Nanobody substitutions at a PLAT domain surface

The binder covers a face of the target built mainly from beta strands and adjoining loops, where hydrophobic side chains lie beside charged ones. The target is a PLAT domain-containing protein from Neognathae, possibly just one domain of it, and the binder is a 122-residue nanobody. All structures and binding outcomes here come from computation, not measurement.

Target: MPTAARSFLVTLYTGSRWNAGTKVEVFLQLIGQHGRSKFRCLWHQPSPAFQRGSIDCFLITTTRKLGDIRSFRVRLNNDGKSPTWFLSRAEVEDISTRKAWFFLCRKWLFLDENIEAAFKIFLPPLGYT

Starting nanobody: QVQLQESGGGLVQAGGSLRLSCAVSGSSVSSYNMGWYRQAPGKQREFVASIYTQGVTAYRDSVKGRFTISRDNAKNTVYLQMNSLKPEDTAVYYCNAWPGLGSDGRRGPDYWGQGTQVTVSS

This is the structural model for those sequences.
């Protein structure tokens, strides 16, 4: 049953401050109550990710053993020029359950950072029209 | 006030195809994450497919490769193309729209359609 992997939508909001973006590779690991994902390099085309003021979404698939998300870890590839990235906020959503976590970062990230969830968002109620 | 109306369900033999539509009124489809869920009698509603405002799509493992979700902003409609249908796909299929989080972490309400029946005979 290895196909029971869970998928998470990770949305990362780069701030609009001067030089907030980054051109180096960004790696992200989800850290849950019961486990953590592998690091995944975050990139997309045709436009580069993590430009100043950008909103970037990534689908990260992992095993079902993470549980509730507690934090994520970010590593920036070190190009020898002290790379930084101003992350304004982030969201992580478990696609199957729509359980989500909000991350109020508002700081410059350097090389290797752990960002804790600010709070869990309630699952939306089942609605009928 | 957002309203969702599903269509395109019906009876089909195993191996066949159906295309479900979800027409959105009262707002632009591009403002919402959109998804398809299904519910068979006596079972919990389960995720089938989603398409997010940024264009990312996701699928339940058992439908990956057979189903395709897409969005047509000009027609304000989301589609679920269902190929190679199996009896296990028999269910009521529901369209769902939900907004992303605001800058304060608040989420607006979800909207659901009334559902369309898909029946796959062997």
């Amino acid at each position: 049953m290895p196909t029971a992997a869970r998928s998470f939508l990770v949305t990362l909001y780069t701030g609009s401050r001067w030089n907030a973006g980054t051109k180096v590779e960004v790696f992200l690991q989800l850290i849950g109550q019961h486990g953590r994902s592998k690091f995944r390099c975050l990139w997309h085309q045709p436009s580069p990710a993590f430009q100043r003021g950008s909103i970037d979404c990534f689908l990260i698939t992992t095993t079902r053993k993470l549980g509730d998300i507690r934090s994520f870890r970010v590593r920036l590839n070190n190009d020898g020029k002290s790379p930084t990235w101003f992350l304004s906020r982030a969201e992580v959503e478990d696609i199957s359950t729509r359980k989500a976590w909000f991350f109020l970062c508002r700081k410059w990230l350097f090389l290797d950072e752990n960002i804790e969830a600010a709070f869990k968002i309630f699952l939306p109620p089942l609605g009928y029209t | 006030q957002v309203q969702l109306q599903e269509s395109g369900g019906g009876l089909v033999q195993a191996g066949g195809s159906l295309r479900l539509s979800c027409a959105v009124s009262g707002s632009s489809v591009s403002s919402y994450n959109m998804g398809w869920y299904r519910q068979a009698p006596g079972k919990q509603r389960e995720f089938v497919a989603s398409i997010y405002t940024q264009g990312v799509t996701a699928y339940r493992d058992s439908v990956k490769g057979r189903f395709t979700i897409s969005r047509d902003n000009a027609k304000n409609t989301v589609y679920l193309q269902m190929n190679s249908l199996k009896p296990e796909d028999t269910a009521v299929y529901y369209c769902n729209a939900w907004p992303g989080l605001g800058s304060d972490g608040r989420r607006g309400p979800d909207y659901w359609g009334q559902g369309t029946q898909v029946t796959v005979s062997s």

Numbering runs sequentially along each chain, not by an antibody scheme. Initially, the nanobody's CDR2 lies on target L9, C57, L59 and I95, while CDR3 reaches target E91, E93, R98 and I121. Each mutant is made from the baseline, the best design so far, and compared with it.

Mutant 1. S103P yields a binder predicted to grip the target more firmly than the baseline. Serine and proline at this CDR3 position both only graze target R89 and F102, so contacts do not explain the gain. Proline may help by stiffening the loop. S103P is carried forward.

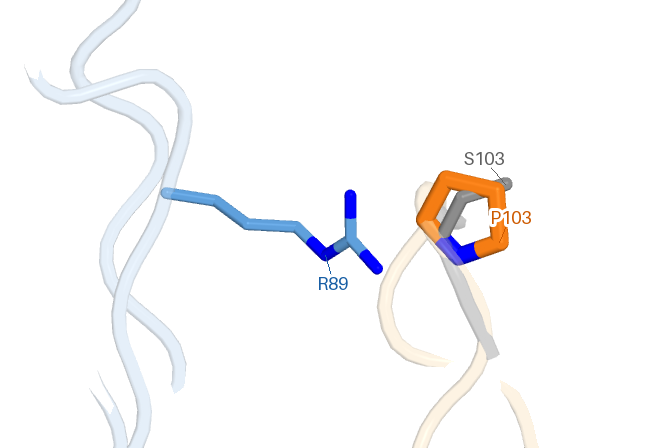
S103P beside target R89, with the old side chain gray, the new one orange and target residues blue. Throughout, dashed lines are the polar contacts of just the one model drawn; the text goes by what most predictions agree on, which may be fewer bonds.

Mutant 2. If W98Y is introduced, the predicted verdict is a large impairment. The CDR3 tryptophan rests against target R98, whereas the tyrosine version has no reliable pose. In this loop, the smaller ring may offer the arginine too little surface.

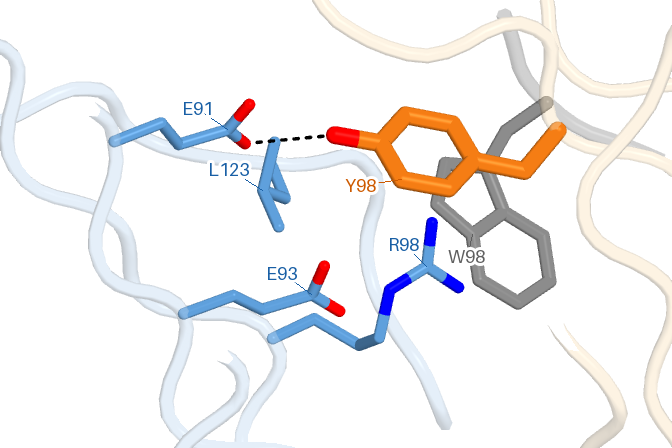
W98Y with target E91, E93, R98 and L123.

Mutant 3. Once W98Y and G100R are introduced, the binder is predicted to be weaker. Y98 lies against target R98 and E93 and hydrogen-bonds to E93, while binder Y52 loses its own bond to that glutamate. R100 brushes target Y13 and E91, where glycine had no steady contact. The arginine appears to offset part of the tyrosine's cost.

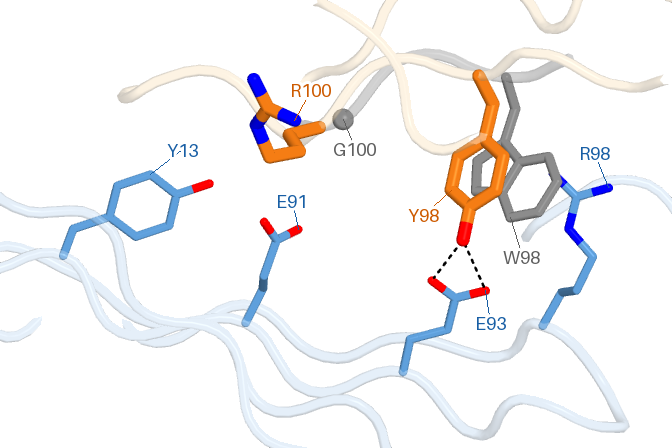
W98Y and G100R with target Y13, E91, E93 and R98.

Mutant 4. Combining N33S, G102L and P109A gives a much looser predicted grip, with no dependable pose. N33 in CDR1 and P109 in CDR3 have no steady target contact, and G102 only skims target R89 and F102. A change in loop shape is plausible, but the substitutions cannot be separated.

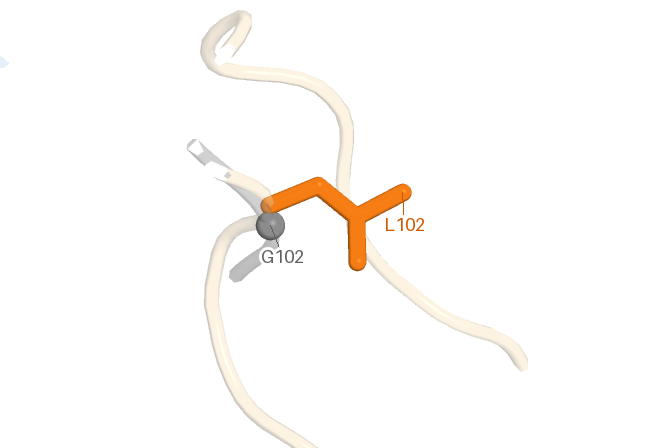
G102L, with no target residue near enough to draw.

Mutant 5. With V56Q and R107M, the prediction is a severe impairment, and the binder cannot be placed with confidence. V56 in CDR2 touches target L9, a hydrophobic partner less suited to glutamine. R107 lies on target L123, near the like charge of target R98. Removing that possible repulsion is not enough to make this pair favorable.

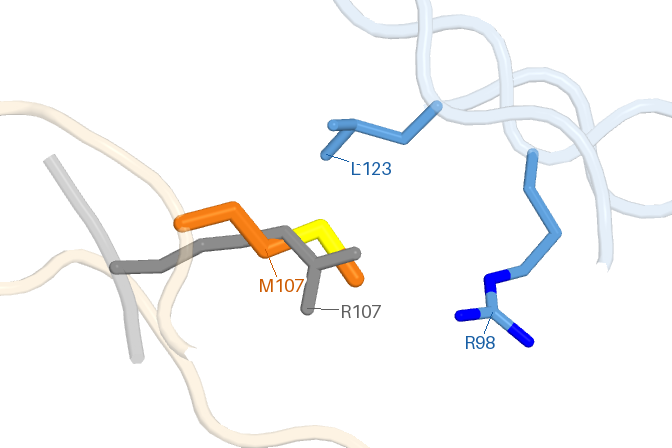
R107M laid onto the earlier design's pose, with target R98 and L123.

Mutant 6. Once P103L, R107D and G108A are in place, modelled binding becomes far weaker, with no settled pose. Aspartate might complement target R98, but it shortens the side chain that reaches target L123 and brings negative charge toward the target's glutamates. Replacing P103 and the noncontacting G108 could also reshape CDR3.

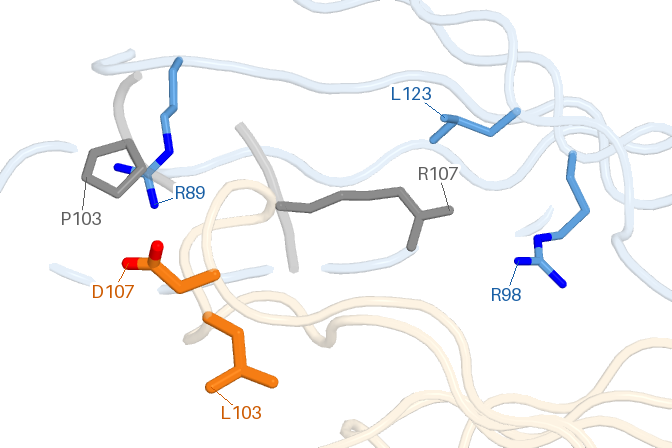
R107D and P103L laid onto the earlier design's pose, with target R89, R98 and L123.

Mutant 7. W98Y, G100R and L101G together yield a firmer predicted grip. L101 rests on target E91 and I121, whereas G101 hydrogen-bonds through its backbone to target Y13, R89 and E91. Y98 again bonds to target E93, and R100 makes only light contacts. Binder Y37 exchanges its bond to target R98 for contact with target L126.

Only L101G distinguishes this design from mutant 3, so it accounts for the turnaround in this background. Removing the side chain probably lets the backbone approach the polar groups on the strands. All three substitutions are carried forward.

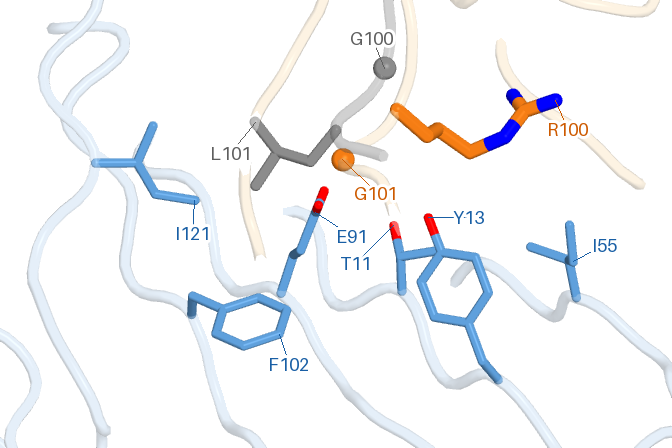
L101G and G100R with target T11, Y13, I55, E91, F102 and I121.

Mutant 8. If A58K is introduced, predicted binding suffers heavily and no trustworthy pose emerges. The small CDR2 alanine sits against target L59. A long, charged lysine is probably hard to accommodate on this hydrophobic spot.

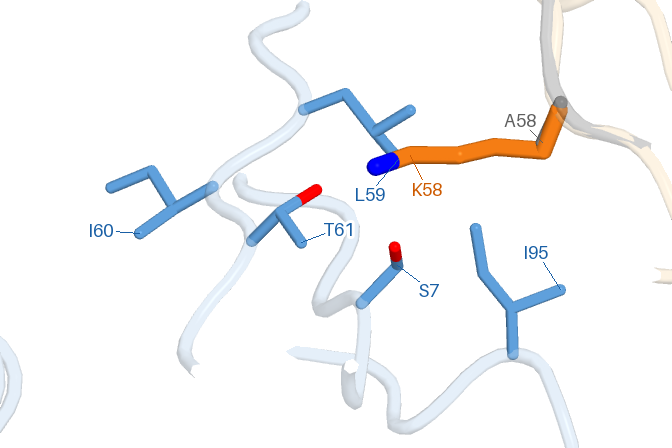
A58K laid onto the earlier design's pose, with target L59, I95 and neighbors.

Mutant 9. Once T53L and D104V are introduced, the binder is predicted to be much tighter. In CDR2, leucine keeps threonine's contact with target C57 and adds target I55. In CDR3, valine only grazes target F102 and F119, as aspartate does, but removes a charge near those rings. Both changes suit nonpolar surroundings, though neither is tested alone. Both are carried forward.

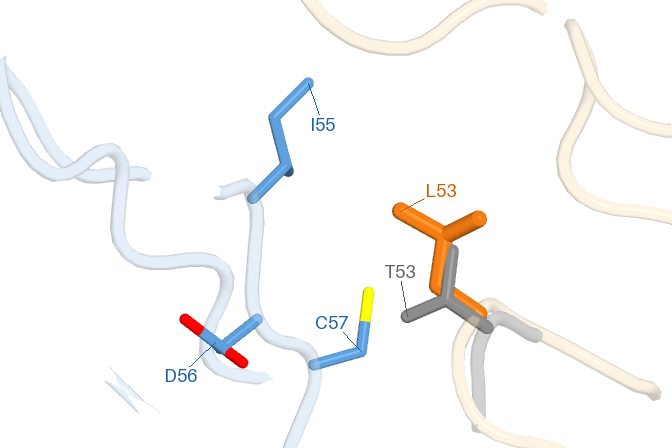
T53L with target I55, D56 and C57.

Mutant 10. Y98P with G102K gives a far weaker predicted hold and no reliable pose. Proline cannot supply the tyrosine's hydrogen bond to target E93 or its broad contact with target R98. G102 now bonds through its backbone to target R89, and lysine there could distort the turn or repel that arginine.

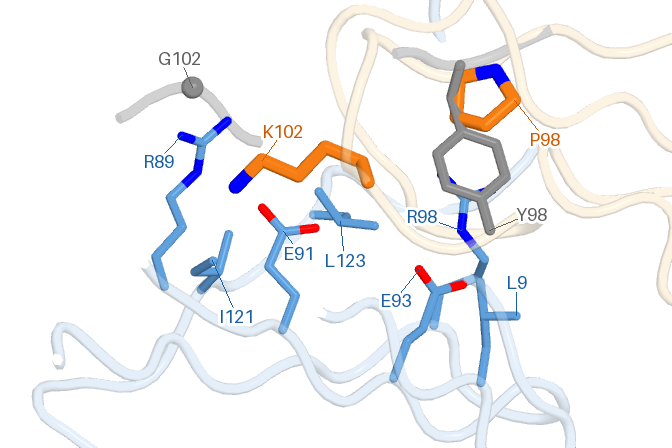
Y98P and G102K laid onto the earlier design's pose, with target R89, E91, E93, R98 and neighbors.

Mutant 11. For Y52R, the computed verdict is a large impairment, with the pose left uncertain. The CDR2 tyrosine covers target L9, C57 and I95. Arginine probably fits this nonpolar patch poorly, even with target E93 nearby.

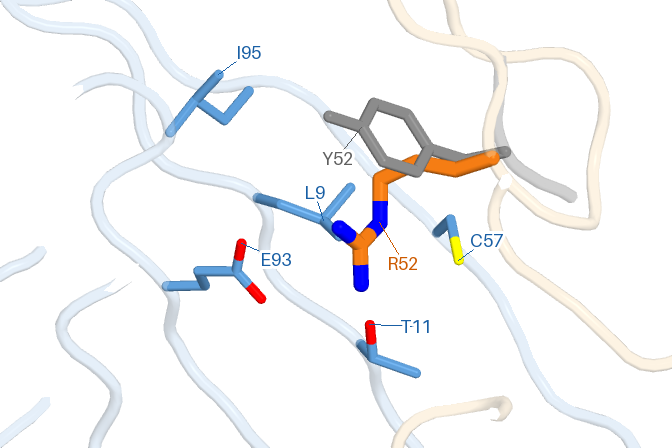
Y52R laid onto the earlier design's pose, with target L9, T11, C57, E93 and I95.

Mutant 12. Once Y52S and G101Y are introduced, the binder is expected to be far weaker, and it finds no convincing pose. Serine is too short to cover target L9, C57 and I95 as tyrosine does. A ring at 101 could obstruct the backbone bonds to target Y13, R89 and E91. Either might be enough.

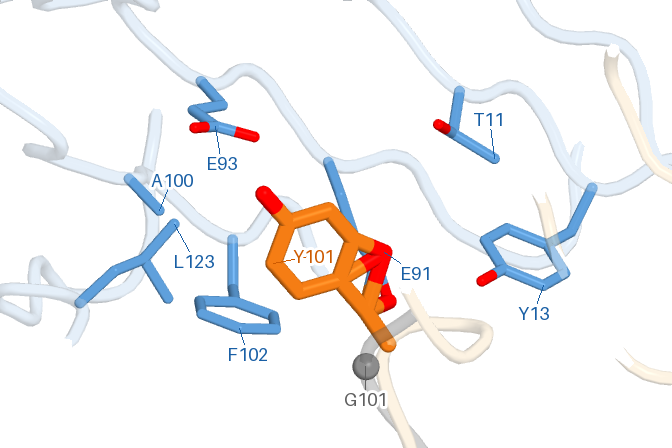
G101Y with target Y13, E91, E93, F102 and neighbors.

Mutant 13. G105S yields a binder with a much looser predicted grip. The CDR3 glycine lightly touches target F102, F119 and I121, while serine has no steady contact. Binder G101 and G102 both lose their backbone bonds to target R89, suggesting that G105 permits the loop shape that positions them.

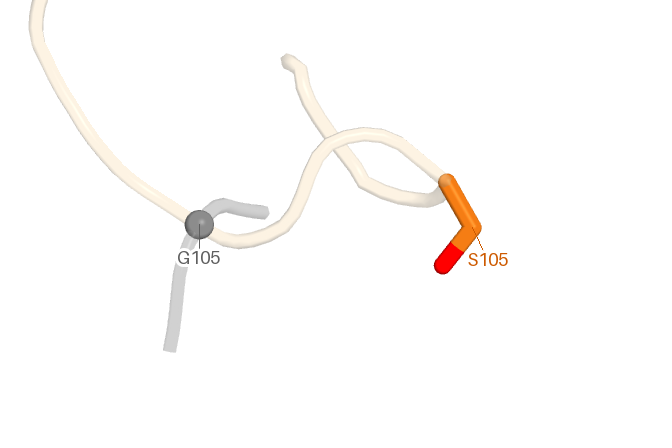
G105S with the old binder laid onto the new pose and no target residue near enough to draw.

Mutant 14. If A58V is introduced, the predicted result is a large impairment. Valine keeps alanine's contact with target L59 and adds target I95, but framework F47 loses I95 and binder G101 loses its bond to target Y13. Taken with A58K, this suggests that extra bulk here shifts the binder, even when it is hydrophobic.

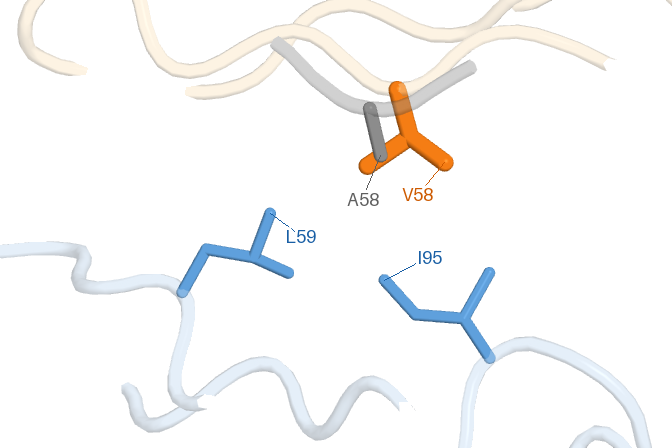
A58V with target L59 and I95.

Mutant 15. With Y98W and R100K, modelled binding becomes far weaker. Tryptophan only brushes target E93, without tyrosine's hydrogen bond or contact with target R98. Lysine loses arginine's light contacts, and binder G101 no longer bonds to target R89 or E91. Since W98 is preferred in the earlier loop, the best ring at 98 may depend on its neighbors.

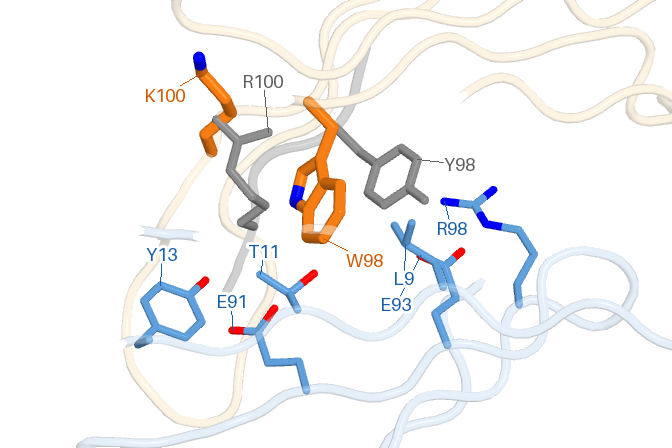
Y98W and R100K with target Y13, E91, E93, R98 and neighbors.

Mutant 16. N33L, G102R and P103K produce a far looser predicted grip, in a different pose. G102's backbone bond to target R89 gives way to an arginine salt bridge with target D56 and hydrogen bonds to target S47 and P48. K103 grazes target I55 instead of the area around target R89, and L33 touches target L9, L59 and I95 only lightly. The new contacts apparently do not make up for the original arrangement.

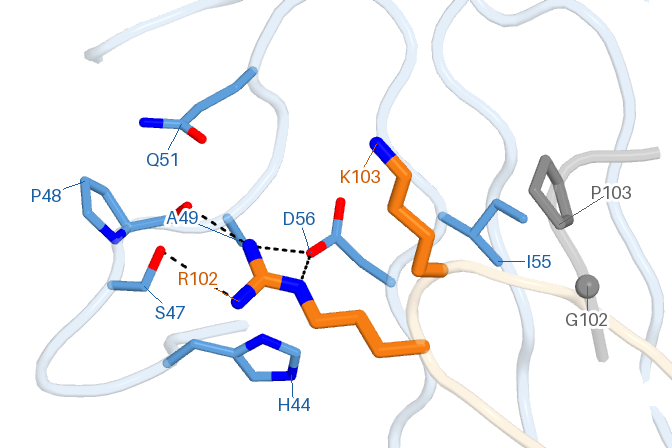
G102R and P103K with the old binder laid onto the new pose, showing target S47, P48, I55, D56 and neighbors.

Mutant 17. If D110E is introduced, the predicted verdict is essentially no change. Either acid at this CDR3 position forms a salt bridge with target R98, so charge seems to matter more than length. Binder N96 gains a hydrogen bond to the same arginine without evident benefit. The baseline keeps D110.

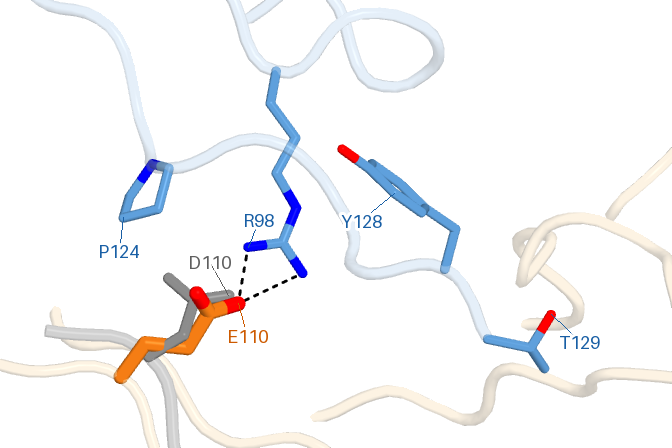
D110E with target R98, P124, Y128 and T129.

Mutant 18. Once L53F and G102D are introduced, the binder is predicted to be far weaker and has no dependable pose. Phenylalanine may be too bulky for leucine's place on target I55 and C57. Aspartate could pair with target R89, but may disturb the glycine's backbone bond to it. Neither effect is isolated.

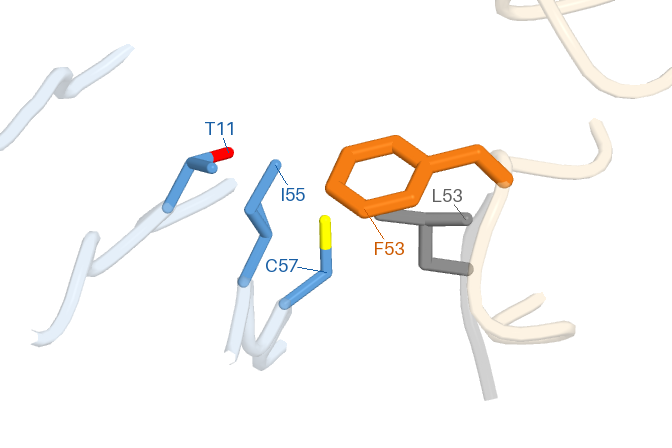
L53F with target T11, I55 and C57.

The best design overall is mutant 9, which carries T53L, W98Y, G100R, L101G, S103P and D104V. It is predicted to bind far better than the starting nanobody, with a confidently modelled interface.

Final nanobody: QVQLQESGGGLVQAGGSLRLSCAVSGSSVSSYNMGWYRQAPGKQREFVASIYLQGVTAYRDSVKGRFTISRDNAKNTVYLQMNSLKPEDTAVYYCNAYPRGGPVGRRGPDYWGQGTQVTVSS

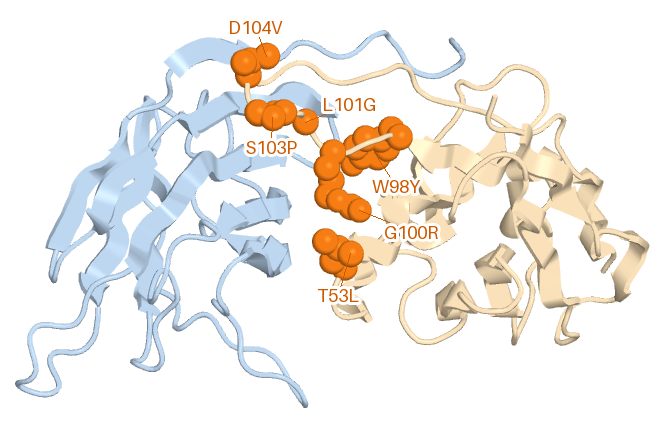
The final complex, with the target pale blue, the binder pale orange and side chains that differ from the start as orange spheres.

On the target's hydrophobic patch, the predictions favor closely fitted side chains: aromatic Y52 over target L9, C57 and I95, aliphatic L53 on target I55 and C57, and small A58 against target L59. Binder Q54 adds hydrogen bonds to target H44 and the backbone of target I55 and C57. In the framework, F47 covers target I95, and Y37 and W112 cover target L126.

On the charged patch, they favor a glycine-rich CDR3 whose backbone at G101 and G102 bonds to target Y13, R89 and E91, apparently supported by P103 and G105. Binder Y98, in the company of R100 and G101, bonds to target E93. Binder R107 forms salt bridges with target E91 and E93, and either acid at 110 pairs with target R98.

The predictions disfavor arginine at 52, added bulk at 58 and serine at 105. Every mutant replacing binder G102 or R107 also fares poorly in the models, though always alongside other substitutions. A new contact is not favored when it displaces the CDR3 backbone bonds.